Side-chain variation in a nanobody against a galactitol-specific EIIB component

The target was the galactitol-specific EIIB component of the PTS system.

Target sequence: MKKLNVLVACGAGIATSTVVMKKVEDLFAENNIDANLIQIKIAEAASKQDDADMLISTTVLPTEYKIPAIKAMGFLTGLGVDKLQDEILTKAREIQAQ

Starting nanobody, numbered sequentially rather than by an antibody scheme: QVQLVESGGGMVQPGGSLRLSCAASGFTFSGAEMSWVRRAPGKGPEWVSTIIDILNFIEYAESVEGRFTISRDNAKNTLYLQMNSLKPEDTALYYCAKDDERSYRAVMAYWGQGTQVTVSS

Structure prediction before any mutation:
Amino acid sequence: MKKLNVLVACGAGIATSTVVMKKVEDLFAENNIDANLIQIKIAEAASKQDDADMLISTTVLPTEYKIPAIKAMGFLTGLGVDKLQDEILTKAREIQAQ
Amino acid sequence: QVQLVESGGGMVQPGGSLRLSCAASGFTFSGAEMSWVRRAPGKGPEWVSTIIDILNFIEYAESVEGRFTISRDNAKNTLYLQMNSLKPEDTALYYCAKDDERSYRAVMAYWGQGTQVTVSS
Repeated sequence: MKKLNVLVACGAGIATSTVVMKKVEDLFAENNIDANLIQIKIAEAASKQDDADMLISTTVLPTEYKIPAIKAMGFLTGLGVDKLQDEILTKAREIQAQ
Repeated sequence: QVQLVESGGGMVQPGGSLRLSCAASGFTFSGAEMSWVRRAPGKGPEWVSTIIDILNFIEYAESVEGRFTISRDNAKNTLYLQMNSLKPEDTALYYCAKDDERSYRAVMAYWGQGTQVTVSS
């Protein structure tokens, strides 16, 4: 199984991406997904996407990227967390199956 | 049908200020995640700021933090961007933007037509 490189993007502050990184880290560990999580700024996503498999953002993104991108605000709100987790896992497994 | 109409753009000298507005209709504005995005000449879109008032969540792009302030008036269905200490690199077409609330897709689903901000001597 491929080790995933996952970008976790935020705005200027890092507090919300730190929470999201922990939630994703725990989700992947619980589901035996081997991944490197890399904390970035949203502005860096375009240049860093070529070396990554997946992008998770705390907030909406301004454009499509070459890699799958998921908005993970649900981890901060507590709303729709089950569906958010399912979407992340589904996409991670799709990438691993390539 | 979601409609977003931006206004308040103009020409201003470096160091100046402008306040952008976005009139929103066709959806429940209170509690909605609202964003500003800009597109400089010859460049792709750049995320500027997002506000979700039910969380007291406000984030800014690193390039504008400390200079720009996002706010909203739910009674008027209006989103604002106060831009201070403007720089030539802030020159762009500014869009008010909204996600699709029923999707975990990260990319914004709805944009207005934009309002032009030009910062030059």

All structures and binding outcomes described here were predicted by computation, not measured in an assay.

Trial 1. With T50S in CDR2, the nanobody was predicted to bind about as well as the starting design, which remained the reference. Threonine had both touched target T59 and hydrogen-bonded to it. Serine, which retains the hydroxyl but lacks the methyl group, kept only the bond, suggesting that the methyl contributed little.

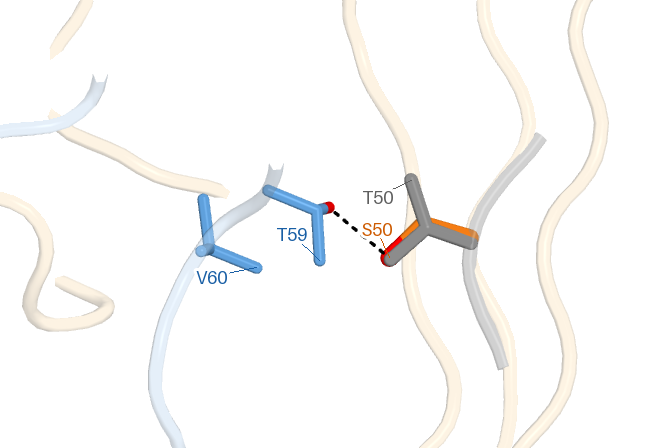
T50S beside target T59 and V60, with the old side chain in gray, the new one in orange and target residues in blue. Throughout, dashed lines are the polar contacts of just the one model drawn; the discussion ignores those that don't recur across predictions.

Trial 2. The CDR3 mutation M108I outperformed the reference in silico and was carried forward. Like methionine, isoleucine lay against target V60 and shared a backbone hydrogen bond with target L61, but it also nestled against L61. Nearby, binder A106 gained a backbone bond to target A69. The shorter side chain may have let this stretch of CDR3 settle more closely.

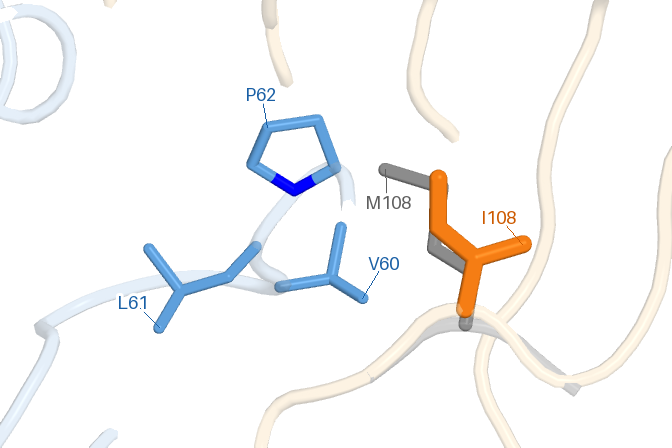
M108I with target V60, L61 and P62.

Trial 3. Adding I52L in CDR2 gave a design predicted to bind more tightly, and it became the reference. Both isomers contacted M73 in a target helix, so the contacts did not explain the gain. Leucine branches one carbon farther from the backbone, which may have eased the local fit.

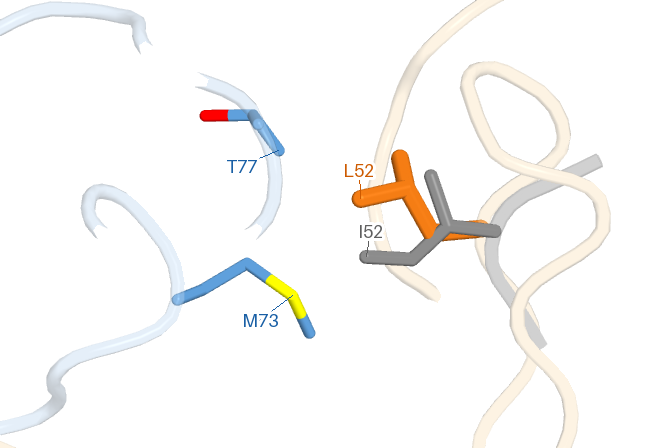
I52L near target M73 and T77.

Trial 4. Y104H in CDR3 left predicted binding essentially unchanged and was not kept. Histidine preserved the backbone bond to target K71 and the contacts with K83 and L84, while exchanging tyrosine's hydrogen bond to the G80 backbone for one to E87. Any benefit may have been offset along the loop, where binder R105 lost its salt bridge to target E64, and binder A106 and I108 lost links to target A69 and L61, respectively.

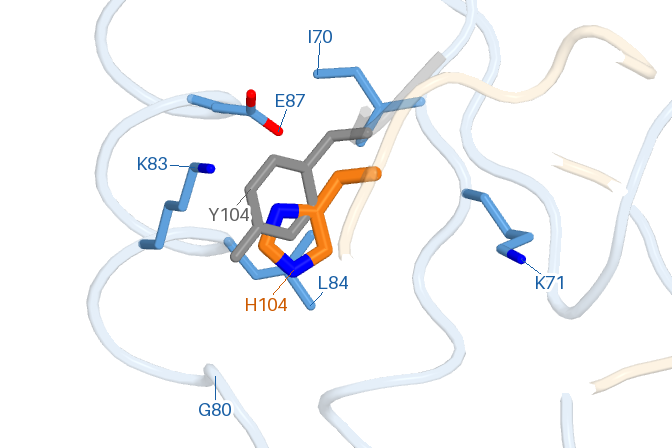
Y104H among target K71, G80, K83, L84 and E87.

Trial 5. The L52F variant performed on a par with the reference in silico, so leucine stayed. The aromatic ring maintained the contact with target M73 and extended to T77, while binder E59 lost its hydrogen bond to target T58. There appeared to be room for a larger residue here, but filling it brought no net advantage.

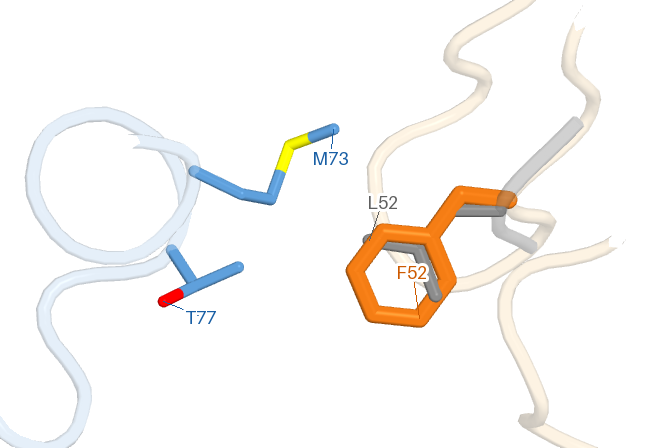
L52F alongside target M73 and T77.

Trial 6. T50N was predicted to bind far more weakly and was discarded. In this reference, threonine rested against target T59 without a hydrogen bond. Asparagine kept that contact and added a bond, while binder E33 lost its close contact with target K71. These small shifts hardly accounted for so large a drop. Since serine had been tolerated, the larger amide may have been costly to fit and to strip of water.

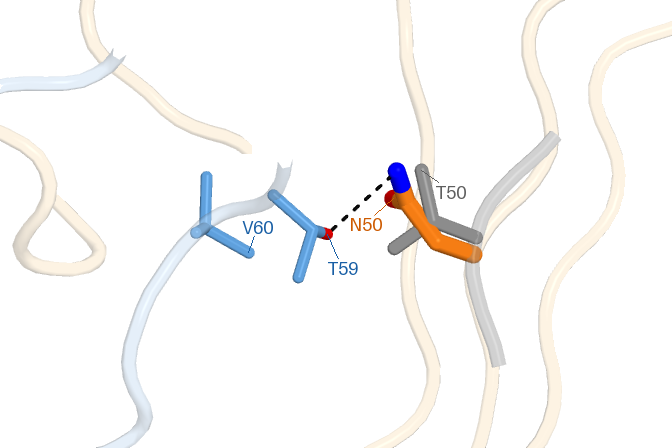
T50N next to target T59 and V60.

Trial 7. L55M in CDR2 made no appreciable difference to predicted binding, and the reference stood. Leucine had touched both L76 and T77 on a target helix, whereas the more flexible methionine reached only T77. The contact with L76 thus seemed dispensable, at least with another hydrophobic residue in place.

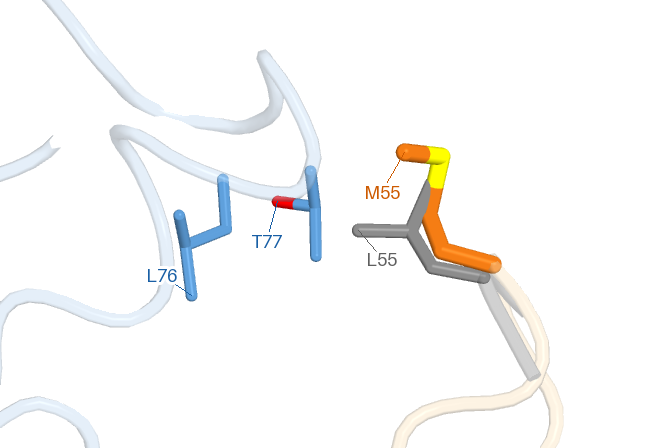
L55M with target L76 and T77.

Trial 8. The CDR3 mutation V107I roughly matched the reference in silico and was set aside. Valine had lain against T63 and E64 in a target loop. Isoleucine retained only E64, and the neighboring binder residue I108 no longer pressed against target L61. The extra carbon apparently found no useful surface to cover.

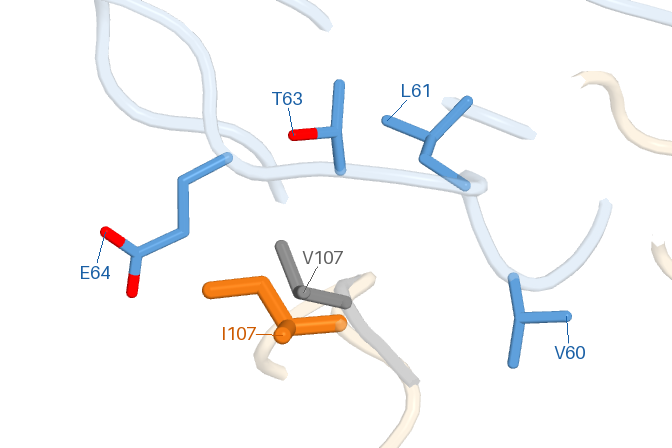
V107I beside target V60, L61, T63 and E64.

Trial 9. With L52Q, predicted binding was again about the same, and leucine was retained. Glutamine gave up the contact with target M73 and only grazed T77. That a polar residue could do this without penalty suggested that hydrophobic contact with M73 was not the main requirement at this position.

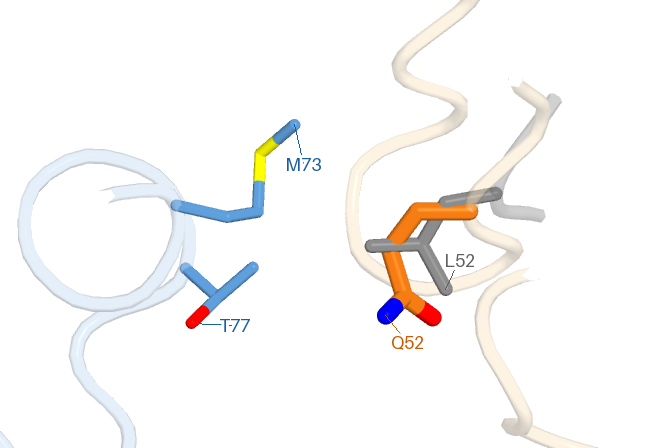
L52Q near target M73 and T77.

Trial 10. E59Y in CDR2 was predicted to bind far worse and was rejected. Glutamate had formed hydrogen bonds with target T16, T58 and the backbone of G11. The tyrosine variant could not be placed reliably on the target, so its contacts were unknown. A bulky, neutral phenol probably could not replace a carboxylate accepting bonds from several directions.

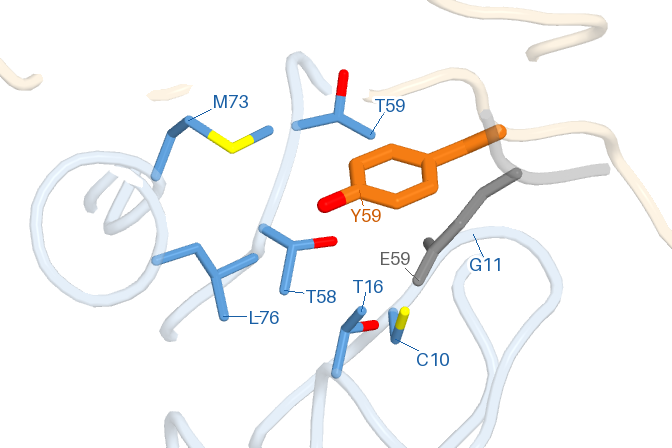
E59Y with nearby target residues including G11, T16 and T58.

Trial 11. L55I was predicted to bind better and joined M108I/I52L in the reference. Isoleucine met the same target residues as leucine, L76 and T77, and binder E59 lost its bond to target T58, so the contacts offered no clear reason for the gain. Given the neutral result with methionine, side-chain shape may have mattered more than hydrophobicity alone.

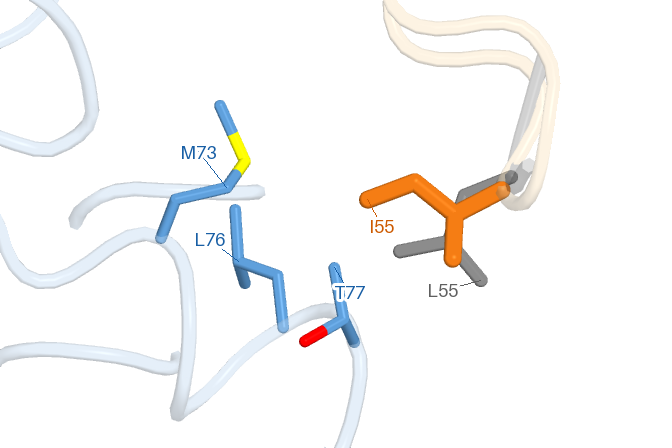
L55I alongside target M73, L76 and T77.

Trial 12. The I108F variant underperformed in silico and was dropped. Isoleucine in this reference touched only target V60, whereas phenylalanine spread across V60, L61 and P62. However, binder A106 lost its backbone bond to target A69, and binder E33 and E62 lost close contact with target K71 and K41, respectively. The ring may have gained its footing at the expense of the surrounding interface.

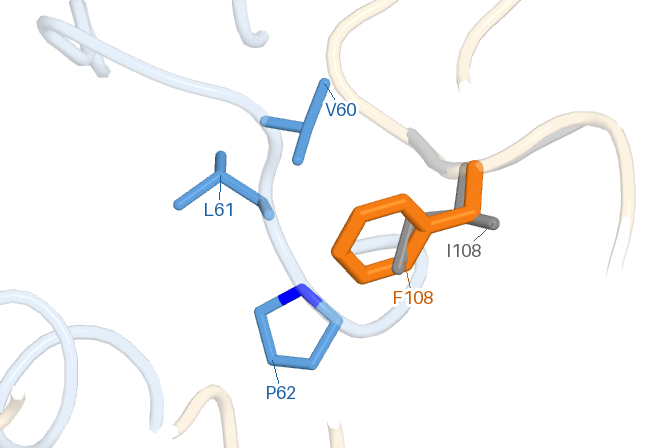
I108F beside target V60, L61 and P62.

Trial 13. I108D was predicted to bind more tightly and became the reference. Aspartate gave up the contact with target V60, and its backbone formed a hydrogen bond to target K71. Binder D99 came to rest against that lysine, and binder V37 against target P62. Meanwhile, binder E33 traded its salt bridge with K71 and its bond to T59 for a bond to the V60 backbone. A short acidic residue near the lysine may have favored this rearrangement, although D108 made no salt bridge itself.

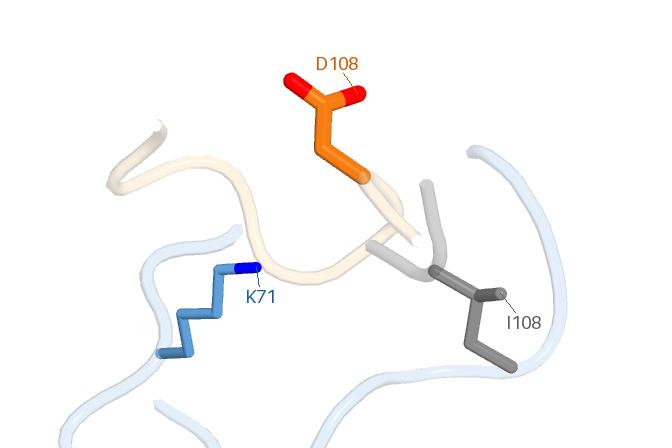
I108D near target K71, with the old binder laid onto the new pose.

Trial 14. S35R in CDR1 underperformed by a wide margin in silico, so serine stayed. Serine had only brushed target V60, while arginine made fuller contact. Binder W47 gained contact with target T59, but binder F57 lost it, binder P45 parted from target T63, and binder E33 lost its bond to the V60 backbone. A long, charged side chain probably did not fit the space.

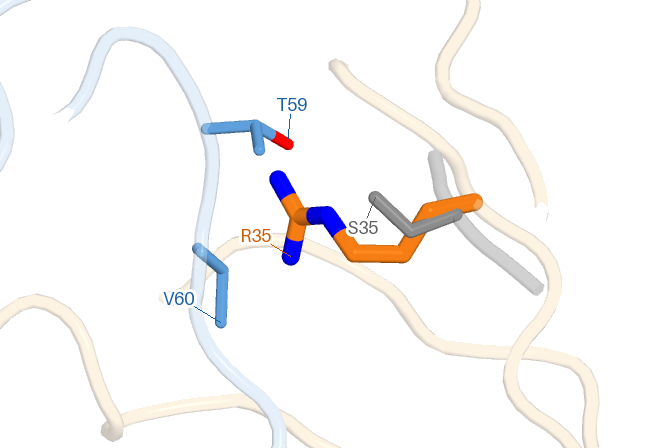
S35R with target T59 and V60.

Trial 15. F57Y in CDR2 was predicted to bind about as tightly as the reference and was not adopted. Either ring sat against target T16, T59, M73 and L76, and tyrosine added a hydrogen bond to T58. That bond may only have repaid the cost of taking the hydroxyl out of water.

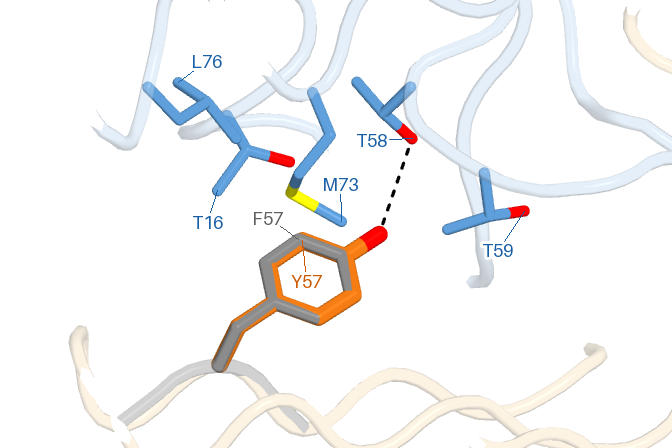
F57Y among target T16, T58, T59, M73 and L76.

Trial 16. L52I, which restored the starting residue, was predicted to bind far more weakly, and leucine was kept. Both residues again touched target M73, leaving the difference unexplained by contacts. Because leucine, phenylalanine and glutamine had performed alike, the likeliest liability was isoleucine's branch at the beta carbon, which they all lack.

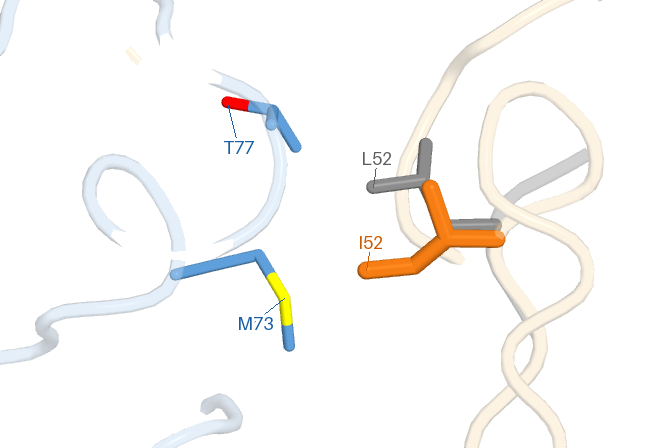
L52I next to target M73 and T77.

Trial 17. With S35Y, the nanobody was predicted to bind worse, and the mutation was not retained. Tyrosine met target V60 more fully than serine had, and binder W47 and T50 gained interactions with target T59. As with arginine, however, binder E33 lost its bond to the V60 backbone and binder F57 left T59. Binder V37 also separated from target P62. The shared losses pointed to bulk as the problem.

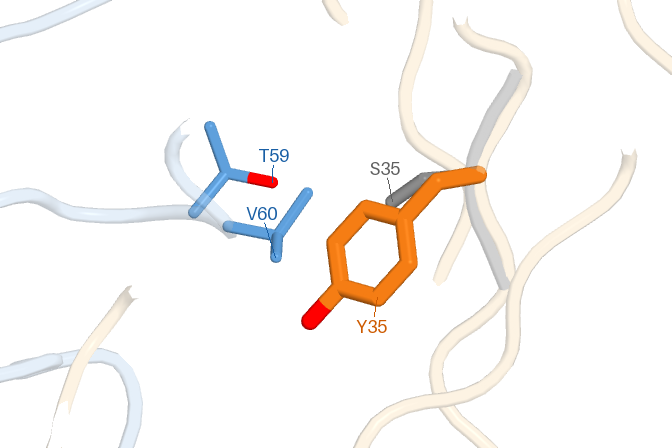
S35Y beside target T59 and V60.

Trial 18. V107R underperformed the reference in silico and was left out. Arginine touched target T63 and E64, just as valine had, and formed no salt bridge with the glutamate. The contacts did not reveal the cause, but confining a flexible, charged side chain without pairing its charge may have been costly.

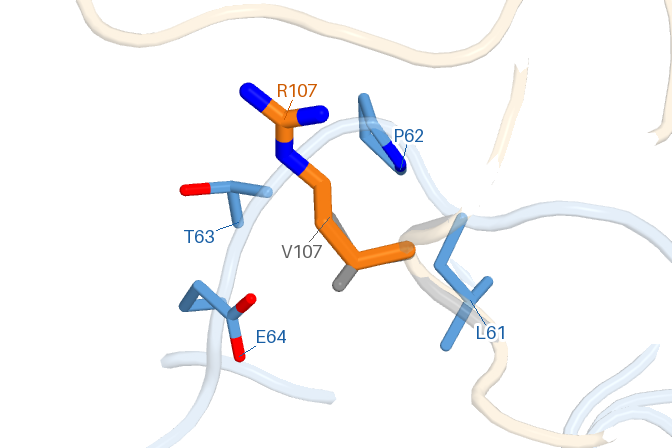
V107R with target L61, P62, T63 and E64.

The best design overall was the reference established in trial 13. It carried I52L/L55I/M108D and was predicted to bind far more tightly than the starting nanobody.

Final sequence: QVQLVESGGGMVQPGGSLRLSCAASGFTFSGAEMSWVRRAPGKGPEWVSTILDIINFIEYAESVEGRFTISRDNAKNTLYLQMNSLKPEDTALYYCAKDDERSYRAVDAYWGQGTQVTVSS

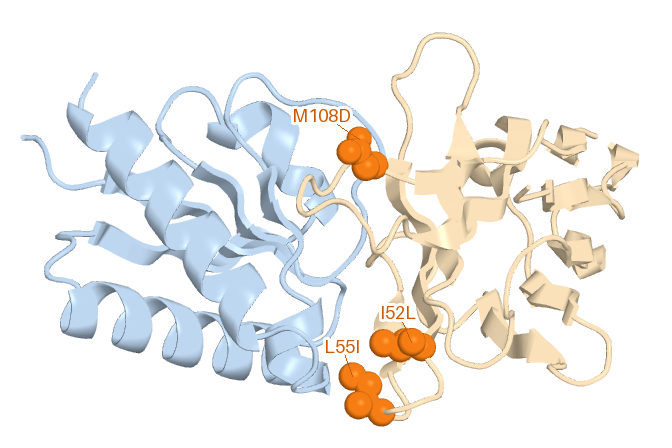
The final complex, with the target in pale blue, the nanobody in pale orange and the side chains that differ from the start as orange spheres.

The predictions favored a binder that engaged this target through both CDR2 and CDR3. In CDR2, they favored glutamate at 59 for hydrogen bonds to target G11 and T16, and accepted phenylalanine or tyrosine at 57 against target T16, T59, M73 and L76. Isoleucine did best at 55, facing target L76 and T77. Position 52, near target M73, appeared to need a residue without a beta branch, and position 50 a small one such as threonine or serine.

In CDR3, the modelled interface rested on backbone hydrogen bonds from binder Y104 and A106 to target K71, L61 and A69, with salt bridges from binder D99 to target K71 and binder R105 to target E64. Histidine also served at 104, valine or isoleucine suited 107, and aspartate was the best residue tried at 108. Framework residues V37, P45 and W47 gathered around target P62, although these, like D99, R105 and A106, were never varied.

The predictions argued against bulky residues at binder position 35, asparagine at 50, isoleucine at 52, tyrosine at 59, arginine at 107 and phenylalanine at 108. Extra contacts at the mutated residue were a poor guide on their own, and the favored side chains seemed to be those that also let their neighbors fit.